Side-chain substitutions in a minibinder for a putative phage DNA packaging-like protein

The binder covers a mostly helical surface of its target, a putative phage DNA packaging-like protein from Bacillota. Charged and polar side chains lie at one end of this surface and a more hydrophobic patch at the other. The 84-residue binder meets it with helices 2 and 3.

Target sequence: MSEQANTTAAAEVSSEYLSDIRLRVRSSVDKLDGEIKDLILAARADLVRGGVLPARAADEDDPLVKQAISTYVKAEFGLDNDDADKYRASFRSQKIALSMASEYIEPTEEV

Starting binder sequence: MSAEELLDELEELVEKLEKSDNPSYKKLVKKMREFIKYNRKLIAELRSRKKNPDDAEDIEELLEVLRIIFRRLIDILERILKSQ

Predicted starting complex, target first:
């Protein structure tokens, strides 16, 4: 039971989530956690703009959302343009998939 | 399965869903076709850049992420079709 993650969806990122994202982007990450937090918030906003429900975009226990956020952070966290292009394209694909799941497909999370 | 093969499977499922002519899924069918077209282009671009050895590991990682999301969408579409 880990439902606390949604309490401050737009403005907050839990310490645990920030740490998990930092670890997942380790090949790209050697910067301060403040920059990663800002990118996580930007990624959530981008998902919402793409049609993902705000509550889902902020759900820190959703593994597909976590994967998408990690991809976004890899794309934007100070990398050269060659790497950024690939990660941005993948993020767009993941965003579209999440938008379809939010709109048409009922709950598949809970493992 | 390769990312391309998973997209072929996705397209087959989308065709079955379209043939069911269920108005609840008409928008999903349209979105899925656009998604498939986008990702065929993305995969082709990624594979053409894989010739650079510096990029090969990153490109394989990105292809793996795409396979994961395609498998998830296949599972979802199969569940929808079986519930018909």
């Amino acid at each position: 039971m880990s439902e606390q993650a949604n309490t401050t969806a737009a403005a907050e990122v839990s310490s645990e989530y920030l740490s998990d994202i930092r670890l997942r982007v380790r090949s790209s990450v050697d910067k301060l956690d403040g920059e990663i937090k800002d990118l996580i918030l930007a990624a959530r906003a981008d998902l919402v703009r793409g049609g993902v429900l705000p509550a889902r975009a902020a759900d820190e226990d959703d593994p597909l959302v976590k994967q998408a956020i990690s991809t976004y952070v890899k794309a934007e966290f100070g990398l050269d343009n060659d790497d950024a292009d690939k990660y941005r394209a993948s993020f767009r694909s993941q965003k579209i998939a999440l938008s379809m799941a939010s709109e048409y497909i009922e709950p598949t999370e809970e493992v | 399965m390769s990312a391309e093969e998973l997209l072929d499977e996705l397209e087959e499922l989308v065709e079955k869903l379209e043939k069911s002519d269920n108005p609840s899924y008409k928008k999903l069918v349209k979105k899925m076709r656009e998604f498939i077209k986008y990702n065929r282009k993305l995969i082709a671009e990624l594979r053409s850049r894989k010739k650079n050895p510096d990029d090969a590991e990153d490109i394989e990682e990105l292809l793996e992420v795409l396979r994961i999301i395609f498998r998830r969408l296949i599972d979802i579409l199969e569940r929808i079709l079986k519930s018909q």

All structures and outcomes here come from computer modelling, and none has been measured. Each design makes substitutions in the parent, meaning the best binder up to that point.

1. True or false: with M32F/R49T, the binder is predicted to bind less well than the parent. Prediction: true. Both positions are on helix 2. F32 touches target M100 as methionine did, but binder L28 loses its contact there. R49 hydrogen-bonds to the backbone of target D82, whereas the shorter threonine only grazes target K86. Either substitution could be responsible.

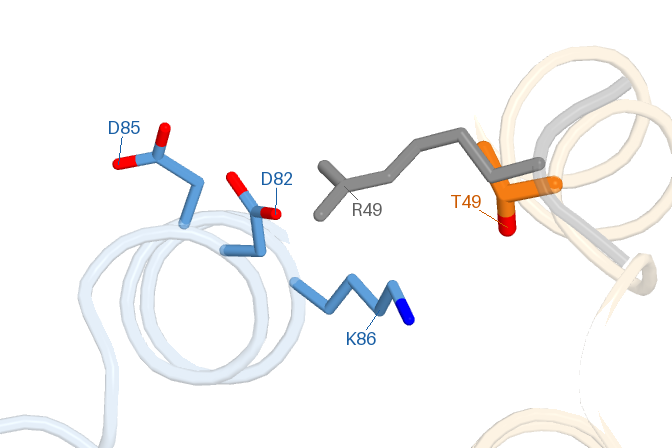
R49T beside target D82, D85 and K86, with the old side chain gray, the new one orange and target residues blue. Here and below, any dashes link polar atoms that lie close in one sampled model; the text counts only contacts that most of the models share.

2. Should Y38F/R79Y be avoided? Prediction: yes, binding drops sharply. On helix 2, Y38 hydrogen-bonds to the backbone of target A89 and rests against R92 and S93. Phenylalanine, lacking the hydroxyl, touches A89 and R92 without that bond. On helix 3, R79 only brushes target T108, and Y79 finds no steady partner. The missing hydroxyl is a plausible cause, though it is not tested alone.

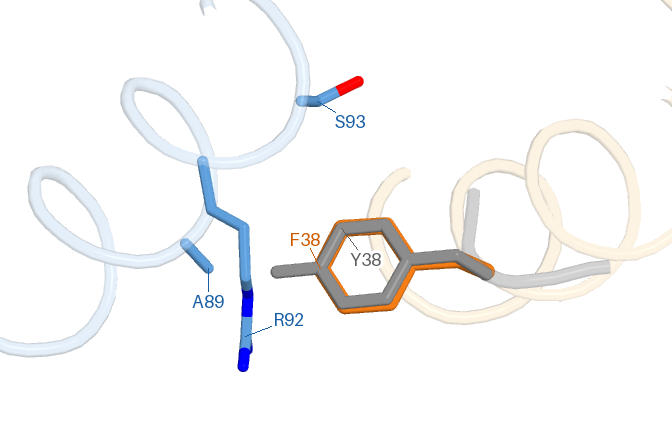
Y38F with target A89, R92 and S93.

3. Claim: the F35V variant and the parent are expected to bind about equally. True or false? Prediction: false; the variant binds far worse. F35 extends from helix 2 across target S93, I96, A97 and M100. With valine, the model cannot place the binder reliably, suggesting that this short, branched side chain leaves too much of the patch uncovered.

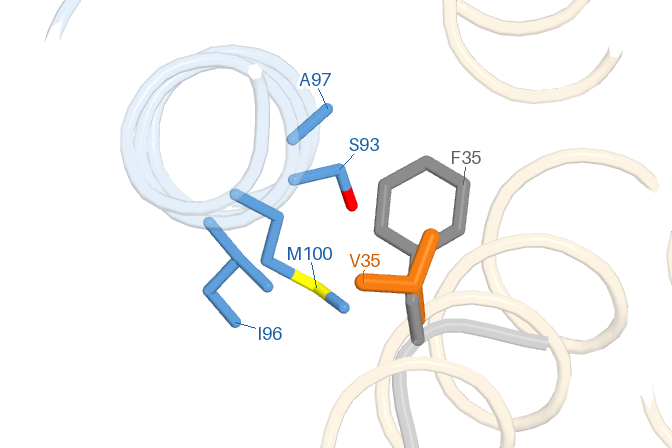
F35V with target S93, I96, A97 and M100.

4. True or false: F35W/I59W weakens predicted binding. Prediction: false; it binds about as well, and the parent stays. Tryptophan covers the same target residues as F35 and adds hydrogen bonds to the side chain and backbone of S93, so there seems to be room for a larger ring. On helix 3, I59 lies against target K86, which W59 hardly reaches. A gain and a loss could be cancelling.

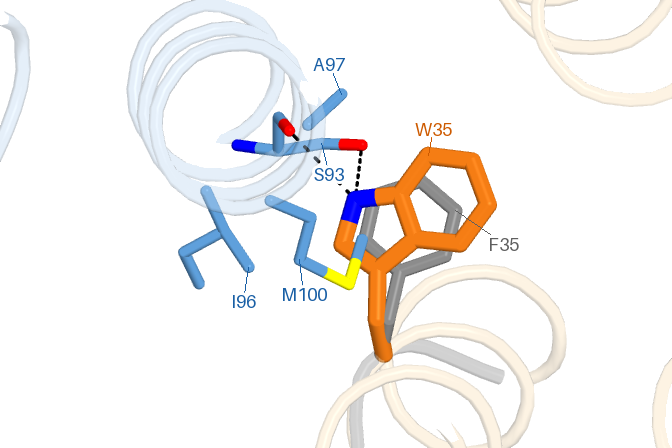
F35W with target S93, I96, A97 and M100.

5. Should I76M be avoided? Prediction: no, it boosts binding, and this design becomes the parent. Both isoleucine and methionine at this helix 3 position touch target I105. The only new contact brings binder R72 near the similarly charged target R56, which hardly explains a gain. Flexible, unbranched methionine may simply fit the hydrophobic surface better.

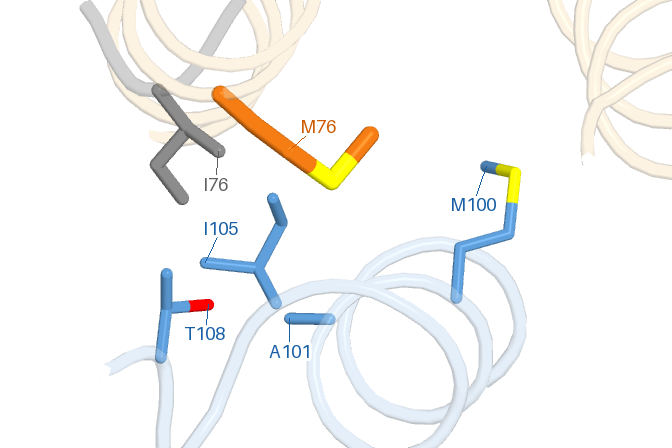
I76M with target M100, A101, I105 and T108.

6. Claim: R49H/L73I leaves predicted binding about the same. True or false? Prediction: false; the variant binds far worse. In this parent, R49 only skims target D82, D85 and K86, while L73 on helix 3 sits against target A97 and M100. The variant yields no reliable complex. Isoleucine branches closer to the backbone and may fit that patch poorly, but the histidine could also be at fault.

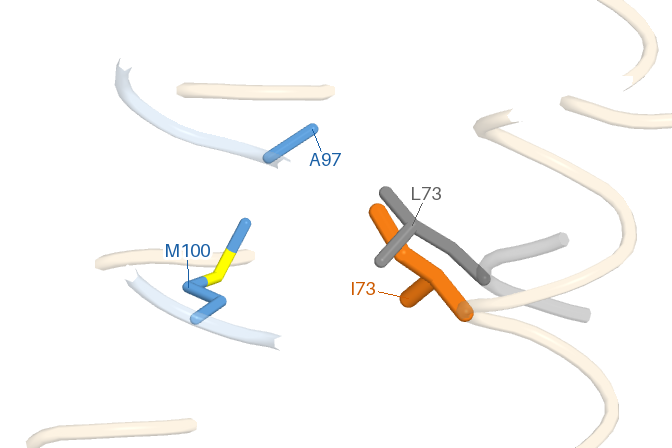
L73I with target A97 and M100.

7. True or false: with L28V, the binder is expected to hold the target less well than the parent. Prediction: true. L28 on helix 2 touches target M100 and Y104, and the shorter valine keeps only Y104. Binder Y25 also loses Y104, although binder I69 gains target A97. Leucine's shape appears to suit this end of the interface better.

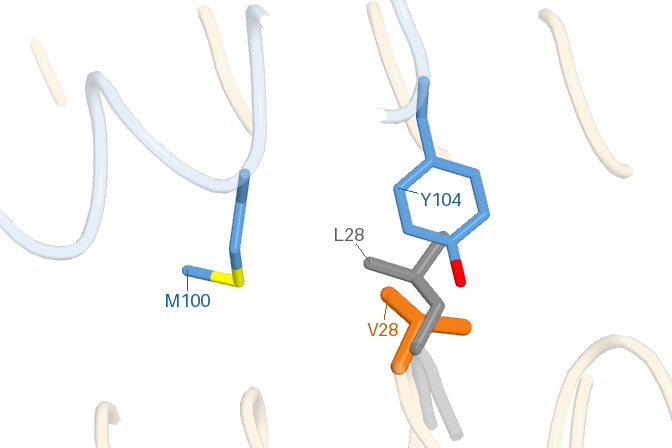
L28V with target M100 and Y104.

8. Should I59V/L62H be avoided? Prediction: yes, binding falls steeply. Both positions are on helix 3, where I59 now only brushes target K86 and L62 nestles against K86 and Y87. The variant has no dependable bound arrangement. Replacing well-seated leucine with polar histidine seems the likelier cause, but the two substitutions are not separated.

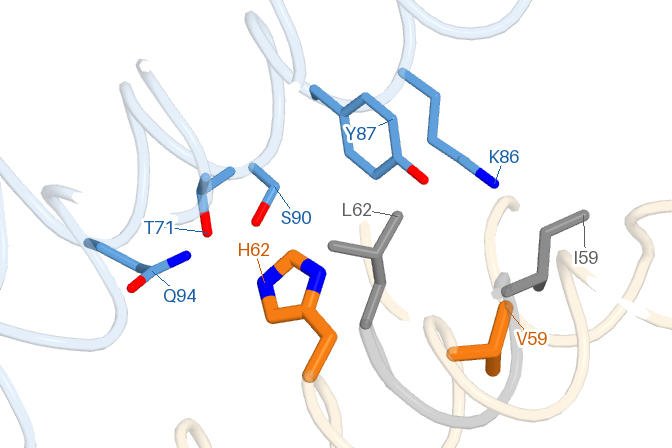
I59V/L62H with target T71, K86, Y87, S90 and Q94.

9. Claim: the D58Y/L62N variant matches the parent in predicted binding. True or false? Prediction: false; it binds far worse. On helix 3, D58 hydrogen-bonds to target Y87. Tyrosine instead lies against K74 and Y87 and bonds to the backbone of S70 and T71. N62 trades leucine's packing for hydrogen bonds to target T71, S90 and Q94. Meanwhile, binder L28 and K31 lose target M100, and binder Y25 loses Y104. The new polar contacts apparently fail to make up for the lost packing.

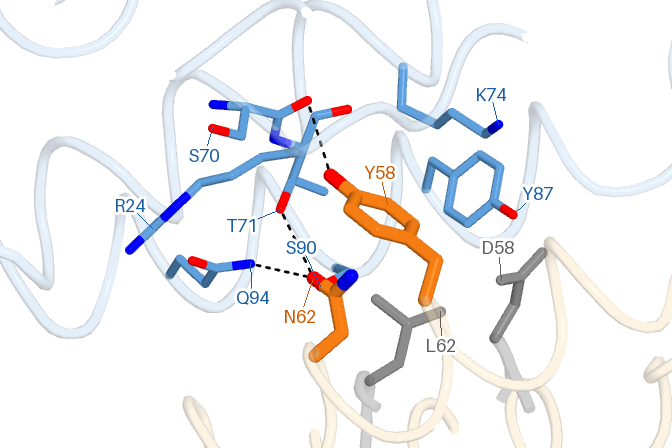
D58Y/L62N with target S70, T71, K74, Y87, S90 and Q94.

10. True or false: F35D lowers predicted binding. Prediction: true, by a wide margin. Without the ring that covers target S93, I96, A97 and M100, no trustworthy complex forms in the model. Aspartate is short, like valine, and would also bring a charge to a largely nonpolar patch, where shedding water is costly.

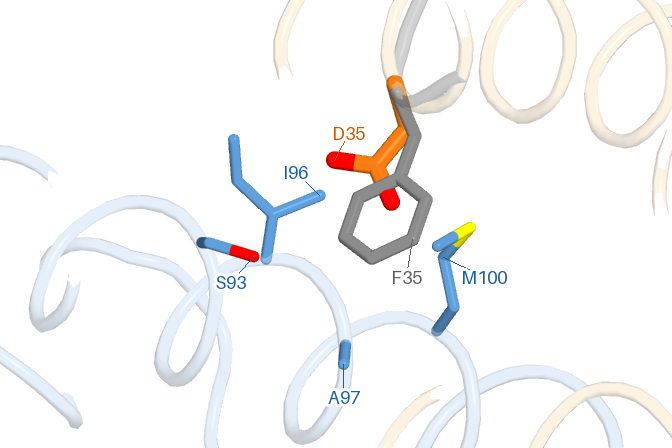
F35D, with the variant laid onto the parent's pose, beside target S93, I96, A97 and M100.

11. Should L28F be avoided? Prediction: yes, binding drops. Phenylalanine keeps leucine's contacts with target M100 and Y104, but binder L73 loses M100. The bulkier ring may disturb how the two binder helices share that methionine, so preserving a position's own contacts does not ensure an equal fit.

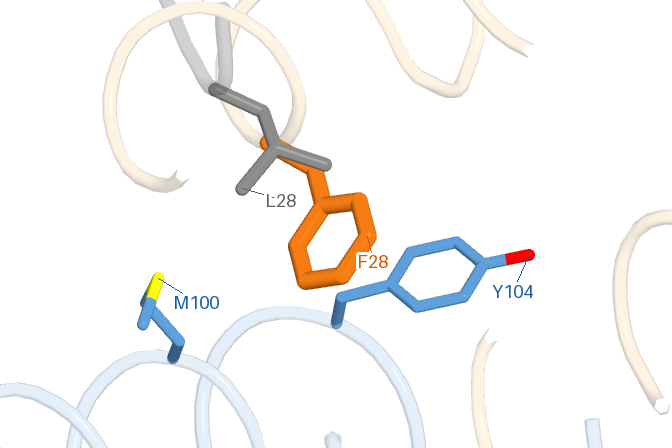
L28F with target M100 and Y104.

12. Claim: the Y38A variant and the parent should bind about equally in the model. True or false? Prediction: false; the variant binds much worse. Alanine gives up tyrosine's hydrogen bond to the target A89 backbone and its packing against A89, R92 and S93. Binder D58 also loses its bond to target Y87. New contacts from binder R49 to target K86 and binder M76 to target A101 do not compensate. This substitution isolates the tyrosine's importance, though it removes ring and hydroxyl together.

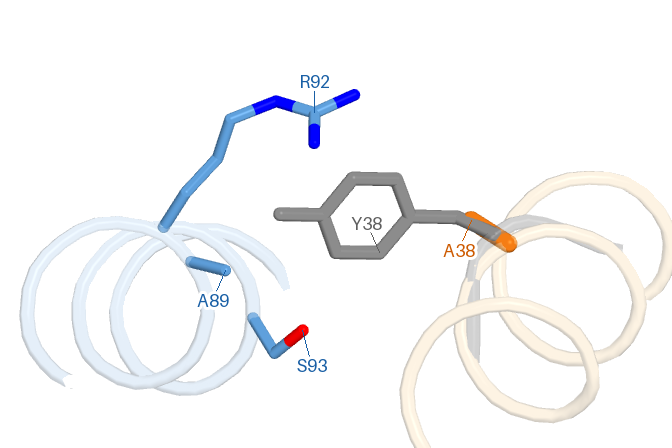
Y38A with target A89, R92 and S93.

13. True or false: with L28I, predicted binding falls below the parent's. Prediction: true. Isoleucine is as large as leucine, yet it holds neither target M100 nor Y104 steadily, and binder Y25 loses Y104 too. With smaller, larger and equal-sized replacements all faring worse, position 28 seems to depend on shape as well as hydrophobicity.

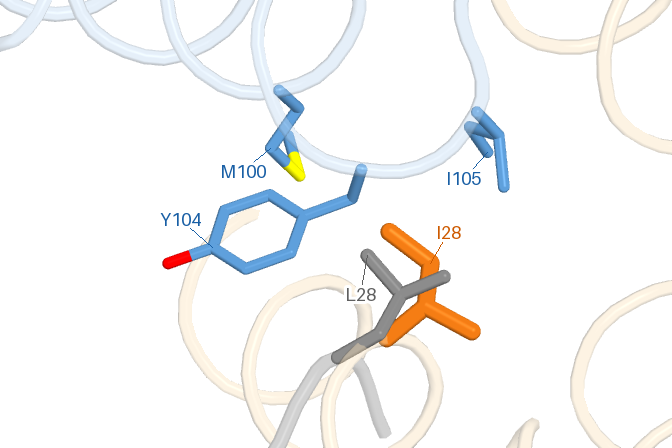
L28I with target M100, Y104 and I105.

14. Should V65D be avoided? Prediction: no, it improves binding, and this design becomes the parent. V65 on helix 3 sits against target Q67 and Q94. D65 keeps touching Q67 and gains a hydrogen bond to it involving the backbone, while the salt bridge from binder D55 to target K86 disappears. A polar residue plausibly suits these glutamine neighbours better than valine does.

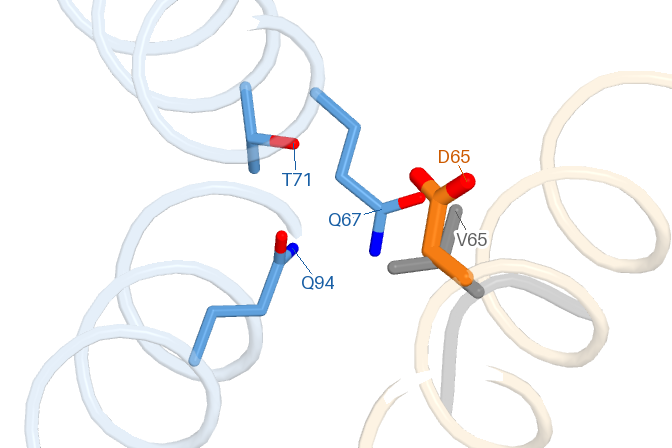
V65D with target Q67, T71 and Q94.

15. Claim: I68N/R72M makes little difference to predicted binding. True or false? Prediction: false; the variant binds better and becomes the parent. On helix 3, I68 only grazes target L64 and Q67, whereas asparagine hydrogen-bonds to Q67. R72 touches target L64 but lies near the positive R56. Methionine removes that likely repulsion and settles among L64, A97, L98 and A101. Binder E61 gains a salt bridge to target R24, while binder contacts with target E103 and Y104 fade. Both substitutions suit their surroundings, and neither can be credited alone.

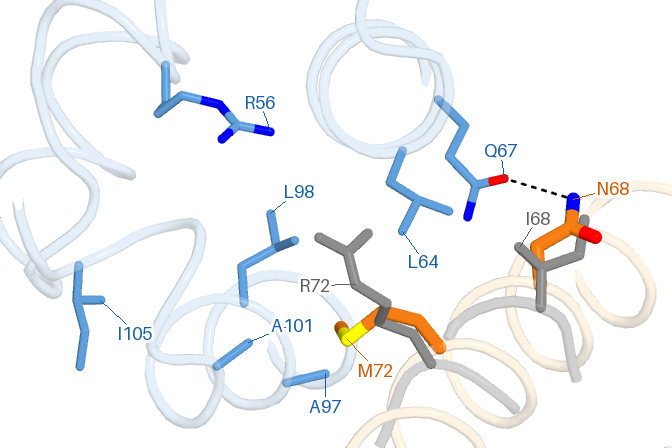
I68N/R72M with target R56, L64, Q67, A97, L98 and A101.

16. True or false: L42Q/I59S weakens predicted binding. Prediction: false; it binds about as well, and the parent stays. On helix 2, Q42 retains leucine's contact with target A89 and adds hydrogen bonds to S93 and the S90 backbone. S59 loses isoleucine's contact with target K86, which now forms salt bridges with binder D55 and D58. Binder Y38 loses its bond to A89, so the gains and losses may balance.

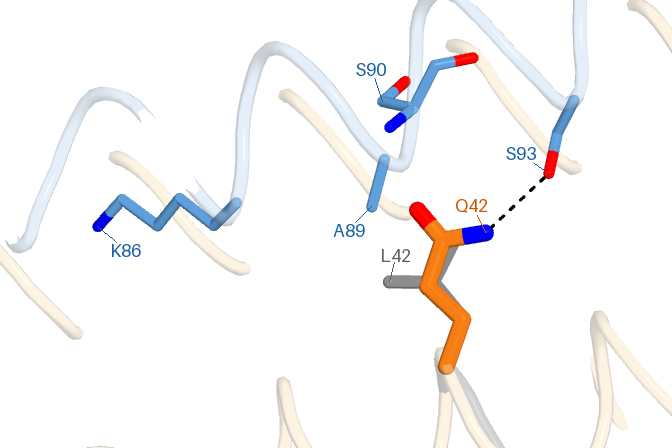
L42Q with target K86, A89, S90 and S93.

17. Should F35Q/M76F be avoided? Prediction: not necessarily; the pair is neutral and is not carried forward. Q35 loses target A97 but still reaches I96 and M100, and it hydrogen-bonds to S93 as tryptophan did. M76 touches target A101, while F76 spreads over M100, A101 and S102 and binder L73 loses M100. Reach may matter more than aromaticity at position 35, although F76 could be masking a cost.

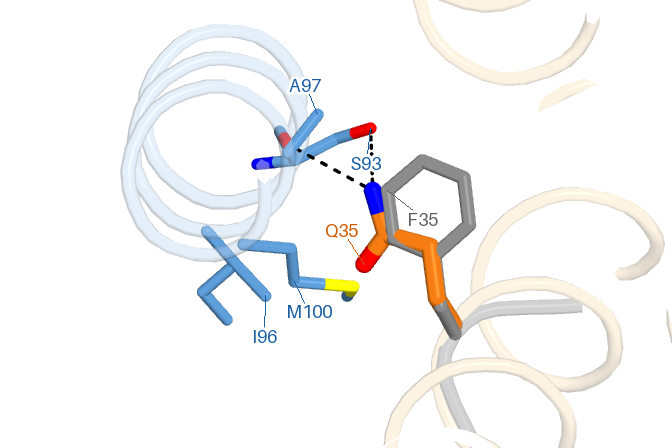
F35Q with target S93, I96, A97 and M100.

18. Claim: the K31R/D65S variant and the parent are predicted to bind about equally. True or false? Prediction: true, and the parent stays. On helix 2, R31 keeps lysine's contact with target M100 and adds hydrogen bonds to S99. S65 retains the backbone hydrogen bond with target Q67 but no longer rests against it. Position 65 may therefore not need a negative charge, unless R31 is offsetting a loss.

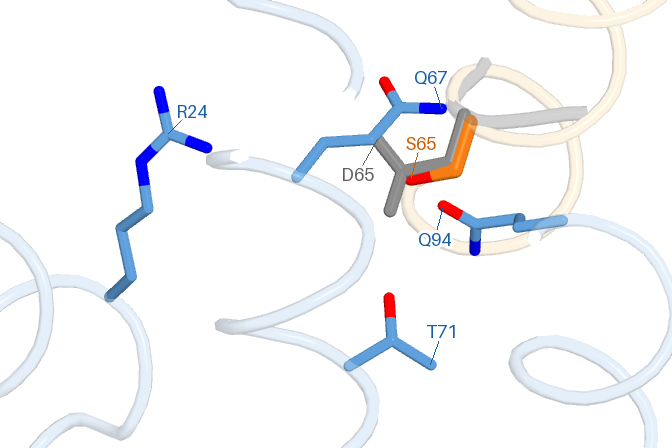
D65S with target R24, Q67, T71 and Q94.

The best design overall is design 15, which carries V65D/I68N/R72M/I76M, all on helix 3. It is predicted to bind far better than the starting binder, with a confidently modelled interface.

Final binder sequence: MSAEELLDELEELVEKLEKSDNPSYKKLVKKMREFIKYNRKLIAELRSRKKNPDDAEDIEELLEDLRNIFRMLIDMLERILKSQ

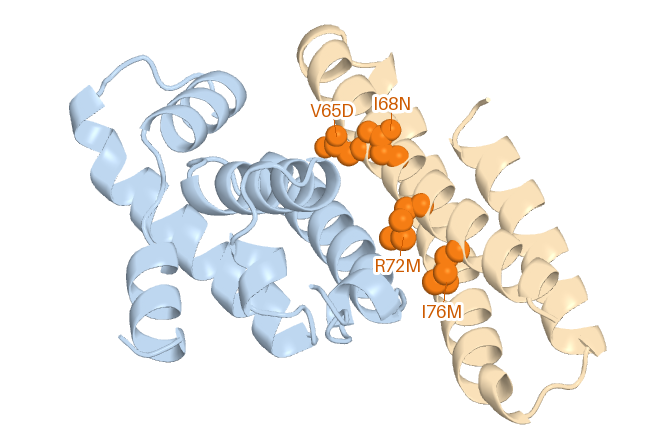
The whole final complex, with the target pale blue, the binder pale orange and side chains that differ from the start as orange spheres.

The predictions favor a binder that covers the target helix running from K86 to M100. Binder position 35 needs a side chain long enough to span target S93 to M100, such as phenylalanine, with tryptophan and glutamine tolerated in the pairs tried. Tyrosine is favored at 38, leucine at 28, and methionine at 76 and, on paired evidence, at 72. Facing target Q67, the predictions favor polar residues, as with binder D65 and N68. Binder L62 and L73 also look worth keeping, though they change only in pairs.

The predictions weigh against short side chains at binder position 35, removing Y38, reshaping L28 and, less certainly, polar residues at 62 or a positive charge near target R56. Extra hydrogen bonds do not by themselves ensure better predicted binding, especially when packing against the target is lost.